User: The target is a bacterial oxalate-binding protein: MKEGTGMVVRSSEITPERISNMRGGKGEVEMAHLLSKEAMHNKARLFARMKLPPGSSVGLHKHEGEFEIYYILLGEGVFHDNGKDVPIKAGDVCFTDSGESHSIENTGNTDLEFLAVIILL

The starting nanobody, numbered sequentially, is: QVQLQESGGGLVQPGGSLRLSCAASGSISSIYDVGWYRQAPGKQREPVAISFASGTAYYAEPVKGRFTISRDNAQNKVYLQMNSLKPEDTAVYYCWLELEGSERQSWGQGTQVTVSS

Modelled complex:
């Protein structure tokens, strides 16, 4: 008799890591890898929950051969998209295509949290 | 598990050249993107040149045409050739990479480049 074959990754099994000056940004951020590249069939190389304390940032960086999506879960901040600063808040989606540069900063008073996904072209 | 060691910085006159080297310990096949950032006094660390896993390169606008990034996979090294140096290129230059699979980044300790008469 065959039952369902899905997998649940329990939150207790996910260990965030602290990263100082991520991509040259400010302060210390947390990155929690939710699934491995292998589990995503090498179609995505990142699926992570990010936590940026007030005043922290992921520094300016460029993507090539891939695109990145942020889905904002909590808080607010500023997304820098190819020379433009765009305010963002919970519920917003940030998209950076191949060949584009971006950064994200927590300009608010509470933690900024988002899912980050990098899809390979 | 990847450790980065920069070399090749120093004092140079305007118009001069320097070649920065970065030695990576570990398997080069586990490296995704790799490159160089710089940080001038009072400023944030910014990307200068990135050698992408795709095989293409990025250069910051102020350095285009003057700087060239290259990789030597056989020796696990990354280089930044800096020509026609200007006083505004004065900064600490950091080697940086991202590991394939884990997406963890590593930084070198930095090497000072000073462009002054």

Model: Every structure and effect described here comes from computational prediction, not measurement.

User: What happens with Ile31Ser in CDR1 and Arg104Lys in CDR3?

Model: Ile31 has no steady contact, while Arg104 forms a salt bridge with target Glu17. Predicted binding is weaker, so the starting design stays the parent. The variant cannot be placed reliably on the target, which leaves the cause unclear.

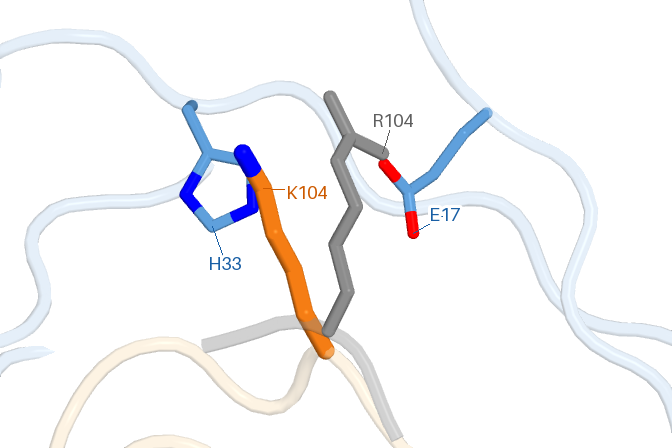
Arg104Lys overlaid on the parent's pose near target Glu17 and His33, with the old side chain gray, the new orange and the target blue. Only one of the repeated predictions is pictured each time, with dashes for its possible hydrogen bonds; the text follows the consensus of the predictions, so the two can differ.

User: What about Trp96Leu and Glu98Tyr in CDR3?

Model: Trp96 rests against target Arg23, and Glu98 pairs with target Arg23 and Arg45. This variant has stronger predicted binding and becomes the parent. Both new side chains lie against Arg23. Binder Ile50, Thr56 and Trp107 gain contacts with target Leu60, Lys62 and Asn21, respectively, though links to target Glu17 and Glu66 disappear. Better packing may outweigh the lost charge pairs.

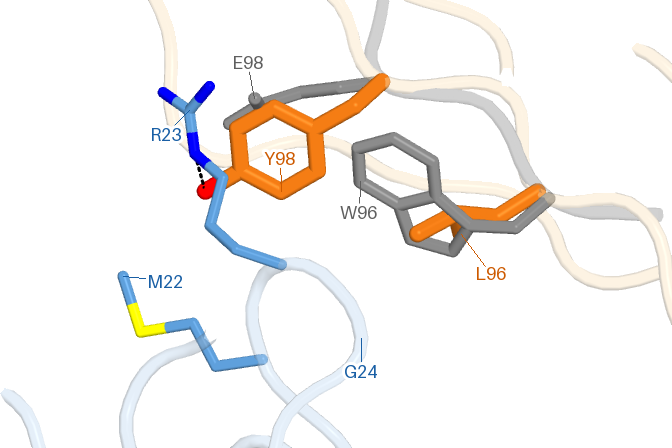
Trp96Leu and Glu98Tyr beside target Met22, Arg23 and Gly24, with the old binder overlaid on the new pose.

User: And Asp33Tyr in CDR1 with Phe52Val in CDR2?

Model: Asp33 has no steady partner, while Phe52 lies against target His61 and Lys62. The pair is predicted to be very harmful. No reliable pose emerges; valine may cover too little surface, or tyrosine may crowd the interface.

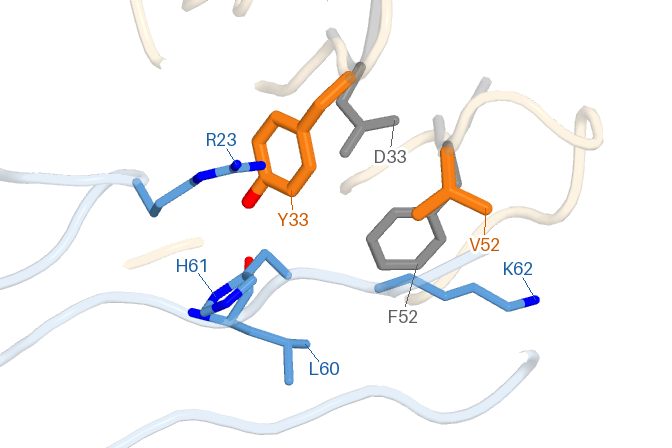
Asp33Tyr and Phe52Val overlaid on the parent's pose near target Arg23, His61 and Lys62.

User: How does Ile31Ser fare with Gly101Asp in CDR3?

Model: Ile31 makes no lasting contact, and Gly101 grazes target Arg45. Predicted binding is much stronger, and both changes carry forward. Ser31 has no partner either, and Asp101 only brushes target Lys37 and Arg45. However, binder Tyr98 now reaches target Met22, and binder Glu100 gains a salt bridge and a backbone hydrogen bond to Arg45. The loop may settle better against this positive patch, though neither change is isolated.

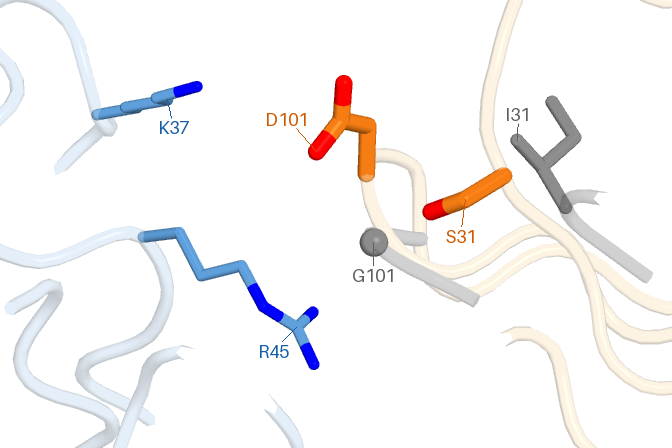
Gly101Asp and Ile31Ser, with target Lys37 and Arg45.

User: What do Tyr98Asn and Glu103Gly do in CDR3?

Model: Tyr98 covers target Met22 and Arg23; Glu103 touches target Met31 and His33 and pairs with Arg45. Predicted binding is far weaker, with no dependable pose. Shrinking both side chains probably removes too much of the interface.

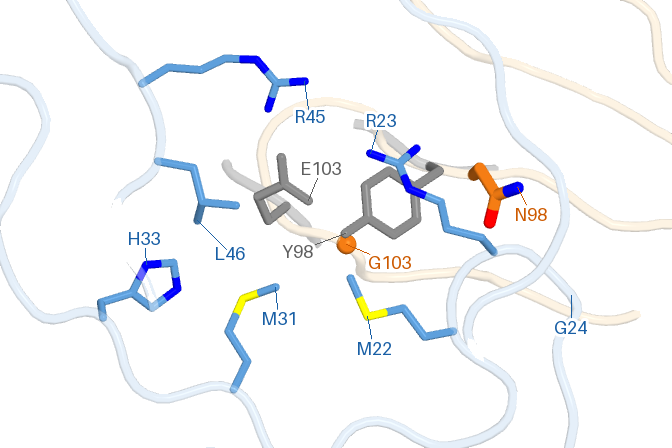
Tyr98Asn and Glu103Gly among target Met22, Arg23, Met31, His33 and Arg45.

User: And Asp101Asn with Arg104Gly?

Model: Asp101 skims target Lys37 and Arg45, and in this parent Arg104 again pairs with target Glu17. The changes are predicted to be very harmful. Asn101 brushes only Arg45, and Gly104 has no partner. Binder Tyr98 gains a hydrogen bond to target Arg23 but leaves Met22. Losing two charges that complement the target is a plausible cause.

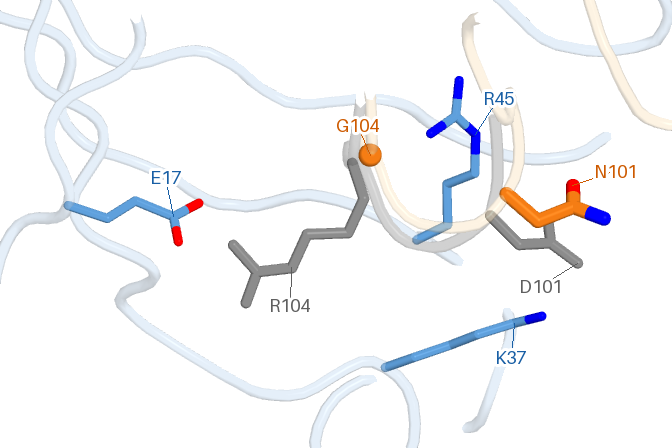
Asp101Asn and Arg104Gly, with target Glu17, Lys37 and Arg45.

User: What about Tyr58His in CDR2 with Tyr98Phe?

Model: Tyr58 sits against target Leu60, and Tyr98 against target Met22 and Arg23. The variant shows much weaker predicted binding. His58 keeps Leu60, while Phe98 keeps only Arg23. The tyrosine hydroxyl may help position that ring, though His58 could also contribute.

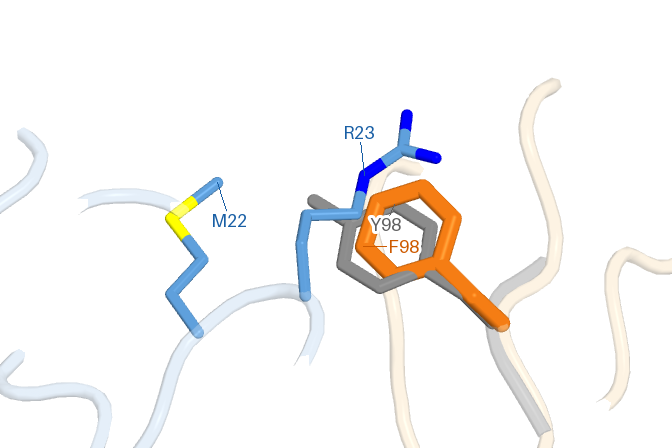
Tyr98Phe beside target Met22 and Arg23.

User: How about Leu96Tyr and Gln105Asn in CDR3?

Model: Leu96 touches target Arg23. Gln105 lies on target Ile19 and hydrogen-bonds to the target backbone at Ser20 and Arg23. Predicted binding is much weaker, and the placement is uncertain. Asparagine may be too short for those bonds, or tyrosine may fit poorly.

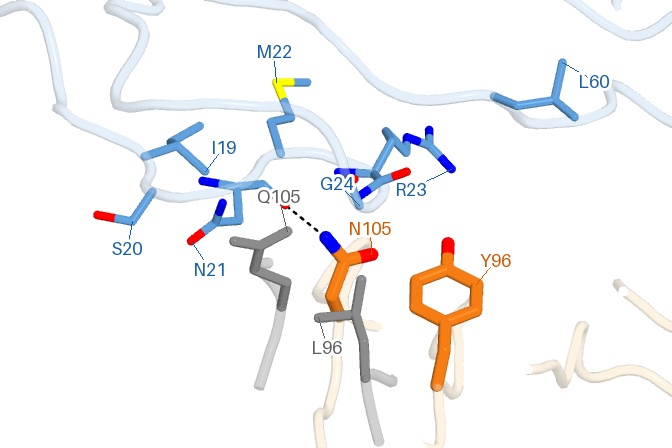
Leu96Tyr and Gln105Asn along target Ile19 through Gly24.

User: What if Tyr58Arg accompanies Tyr98Phe?

Model: The parent's tyrosines cover target Leu60, Met22 and Arg23. Replacing them this way is predicted to be very harmful. Arg58 keeps Leu60 and adds a hydrogen bond to target Ser101, but Phe98 again misses Met22, which may matter more.

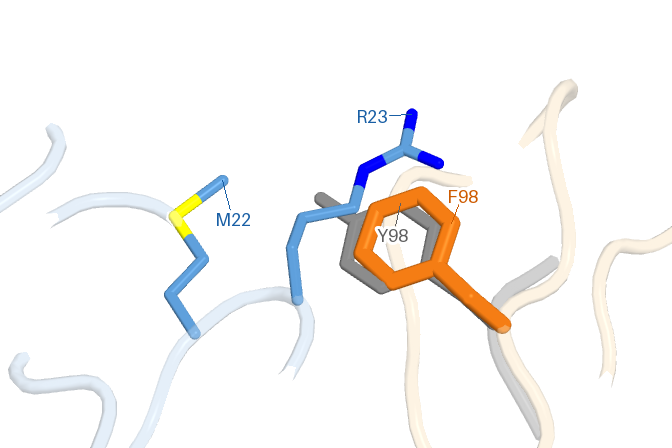
Tyr98Phe with target Met22 and Arg23.

User: And Tyr58Met with Glu100Asp in CDR3?

Model: Tyr58 touches target Leu60. Glu100 pairs with target Arg23 and Arg45, makes a backbone hydrogen bond to Arg45, and lies near the like-charged target Glu66. Here predicted binding is far weaker. Both replacements keep these contacts, so they explain little; the visible loss is binder Tyr98 leaving target Met22.

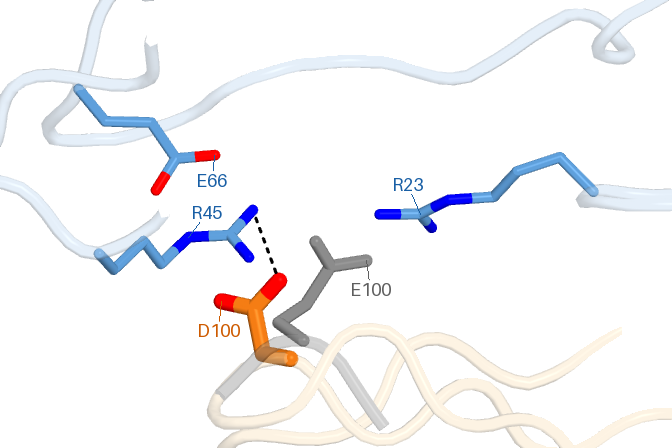
Glu100Asp among target Arg23, Arg45 and Glu66.

User: What follows from Tyr98Lys and Asp101Asn?

Model: Tyr98 rests on target Met22 and Arg23, while Asp101 grazes target Lys37 and Arg45. Much weaker predicted binding follows. Lys98 still touches Arg23 but brings positive charge near both arginines, suggesting repulsion. Asn101 makes only glancing contacts. The pose shifts, separating binder Asp33, Ser54 and Thr56 from target Arg23, Glu64 and Lys62, respectively.

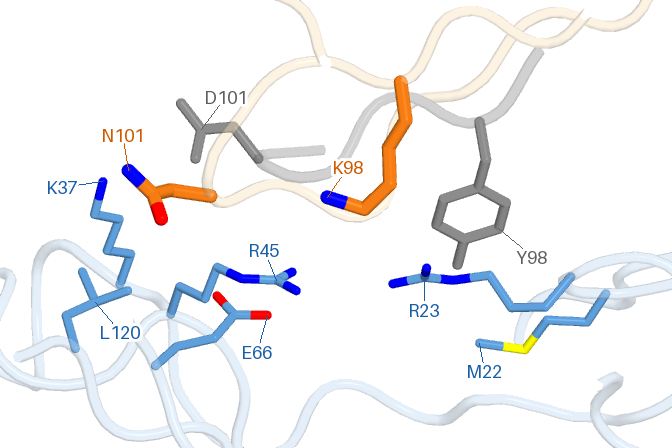
Tyr98Lys and Asp101Asn near target Met22, Arg23, Lys37 and Arg45.

User: What about Tyr58Phe with Gln105Asn?

Model: Tyr58 meets target Leu60, and Gln105 bonds to the target backbone at Ser20 and Arg23. The combination is predicted to be very harmful. As with the earlier Asn105 variant, no trustworthy pose emerges, suggesting that glutamine's reach matters, without isolating it.

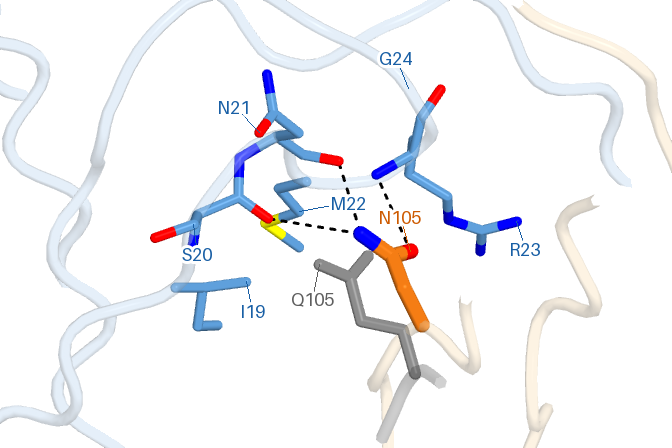
Gln105Asn beside target Ile19 through Gly24.

User: And Phe52Gln with Arg104Ile?

Model: Phe52 covers target His61 and Lys62, and Arg104 pairs with target Glu17. Predicted binding becomes much weaker. The pose is unresolved, but removing both an aromatic surface and a charge pair could account for the result.

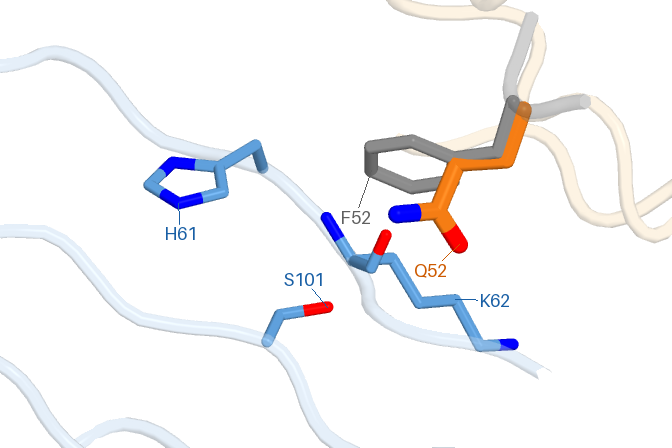
Phe52Gln overlaid on the parent's pose near target His61, Lys62 and Ser101.

User: How do Asp33Asn and Phe52Trp fare?

Model: In this parent Asp33 forms a salt bridge with target Arg23, while Phe52 touches target His61 and Lys62. Together the changes are predicted to be very harmful. Asn33 loses its partner, and Trp52 adds target Leu60. CDR3 gains some contacts but loses its packing against target Met22 and the salt bridges from binder Glu103 to target Arg45 and binder Arg104 to target Glu17. That rearrangement may be the cost.

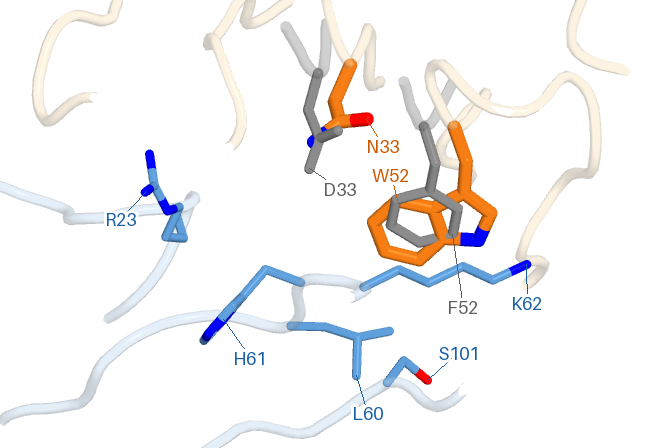
Asp33Asn and Phe52Trp, with target Arg23, Leu60, His61 and Lys62.

User: What about Leu96Phe and Glu103Asp?

Model: Leu96 rests on target Arg23, and Glu103 reaches target Met31, His33 and Arg45. Predicted binding is far weaker. Phe96 only grazes Arg23, while Asp103 keeps the Arg45 salt bridge without the packing. Despite gains elsewhere, binder Phe52, Tyr98 and Glu100 each lose a contact, suggesting a poorer overall fit.

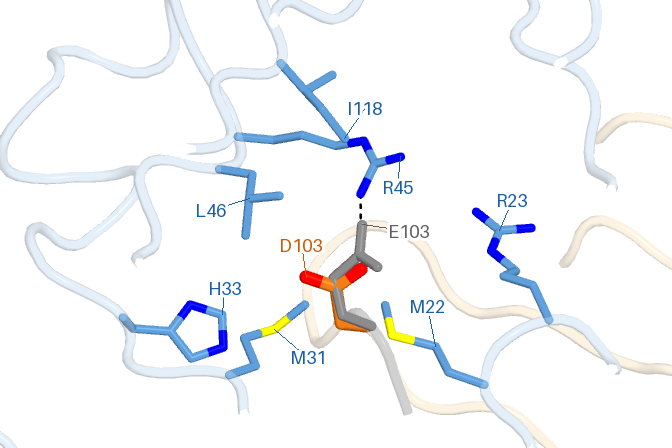
Glu103Asp near target Met31, His33 and Arg45.

User: And Tyr98Phe with Arg104Lys?

Model: Tyr98 touches target Met22 and Arg23, and Arg104 pairs with target Glu17. This pair is predicted to be harmful. Phe98 retains only Arg23, and Lys104 has no steady partner. Positive charge alone seems unable to replace arginine's longer, forked side chain.

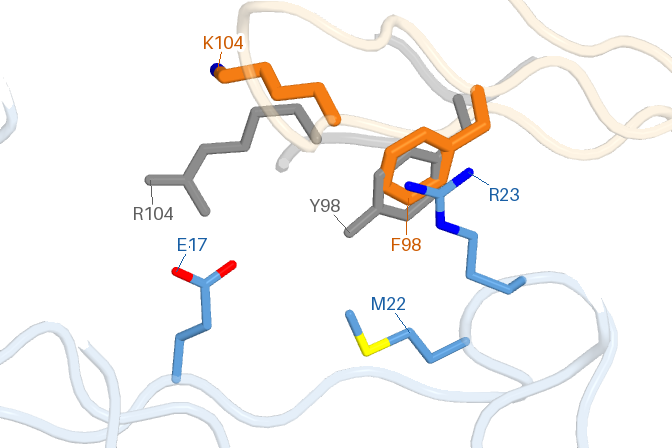
Tyr98Phe and Arg104Lys, with target Glu17, Met22 and Arg23.

User: What does Leu96Phe do alongside Asp101Lys?

Model: Leu96 lies against target Arg23, and Asp101 brushes target Lys37 and Arg45. The result is much weaker predicted binding. Phe96 hardly reaches Arg23, Lys101 has no lasting contact, and binder Asp33 and Tyr98 lose target Arg23 and Met22, respectively. The ring may disturb its neighbors, and the positive patch may repel lysine.

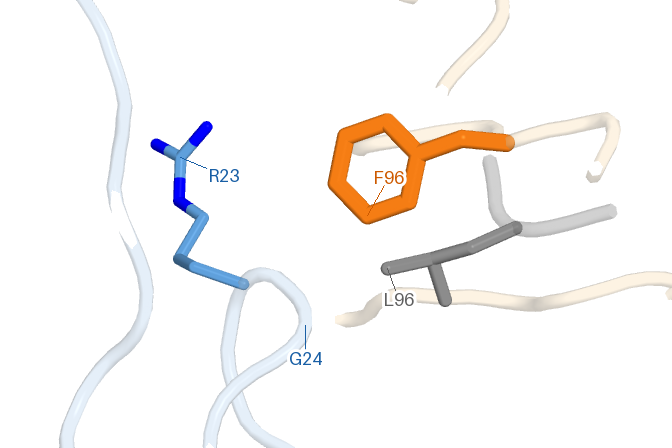
Leu96Phe beside target Arg23 and Gly24.

User: How about Asp33Ser with Ser54Gly in CDR2?

Model: Asp33 pairs with target Arg23, and Ser54 touches target Glu64. The changes are predicted to be helpful, and this variant becomes the parent. Neither new residue has a steady target contact, so the contacts do not explain the gain.

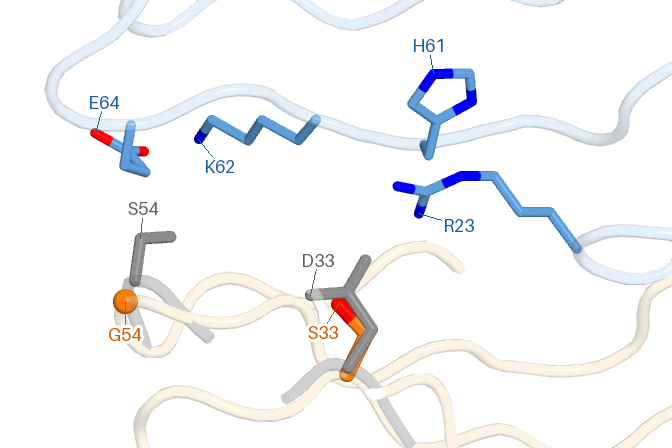
Asp33Ser and Ser54Gly, with target Arg23, His61, Lys62 and Glu64.

User: And Phe52Trp with Leu96Asp?

Model: Phe52 now spans target Leu60, His61 and Lys62, while Leu96 touches target Arg23. Predicted binding is about the same, so the pair looks harmless but is not kept. Trp52 covers the same residues, and Asp96 has no partner. Binder Tyr37 gains a hydrogen bond to the Arg23 backbone, perhaps offsetting lost links from binder Glu103 to Arg23 and binder Gln105 to target Ser20.

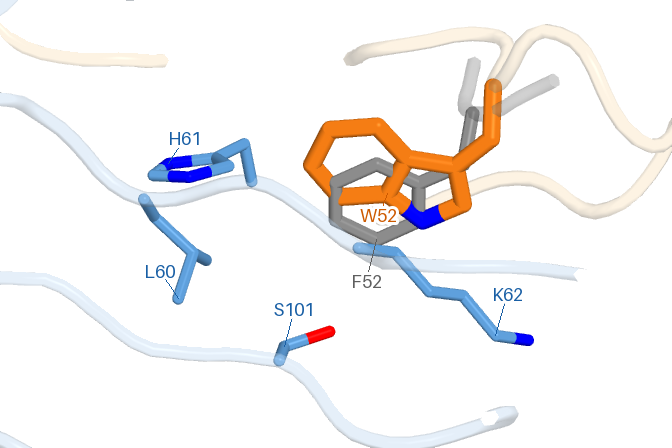
Phe52Trp near target Leu60, His61, Lys62 and Ser101.

User: Which design comes out best overall?

Model: The one carrying Ile31Ser, Asp33Ser, Ser54Gly, Trp96Leu, Glu98Tyr and Gly101Asp, whose predicted binding is much stronger than the starting design's: QVQLQESGGGLVQPGGSLRLSCAASGSISSSYSVGWYRQAPGKQREPVAISFAGGTAYYAEPVKGRFTISRDNAQNKVYLQMNSLKPEDTAVYYCLLYLEDSERQSWGQGTQVTVSS

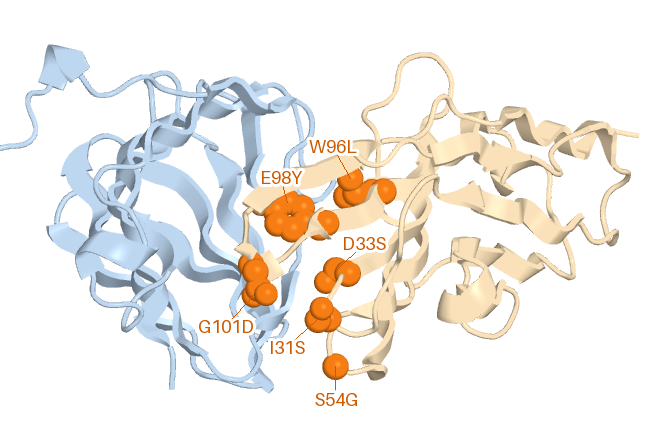
The final complex, with the target pale blue, the binder pale orange and the changed side chains as orange spheres.

User: What does this target want from a binder?

Model: The changes come in pairs, so individual preferences are inferences. The predictions favor packing around target Met22 and Arg23, with tyrosine at binder position 98 and leucine at 96, although Asp96 is tolerated alongside Trp52. They favor glutamates at 100 and 103 facing target Arg23 and Arg45, with aspartate nearby at 101. Arginine at 104 reaches target Glu17, and glutamine at 105 reaches the target backbone. Along target Leu60 to Lys62, they favor an aromatic residue at 52 and tyrosine at 58, supported by binder Ile50 and Thr56. Small residues suit 33 and 54 together.

The predictions disfavor variants that put lysine at 98 or 101, put aromatic rings at 96, remove the hydroxyl at 98, or shorten the side chains at 52, 100, 103, 104 or 105.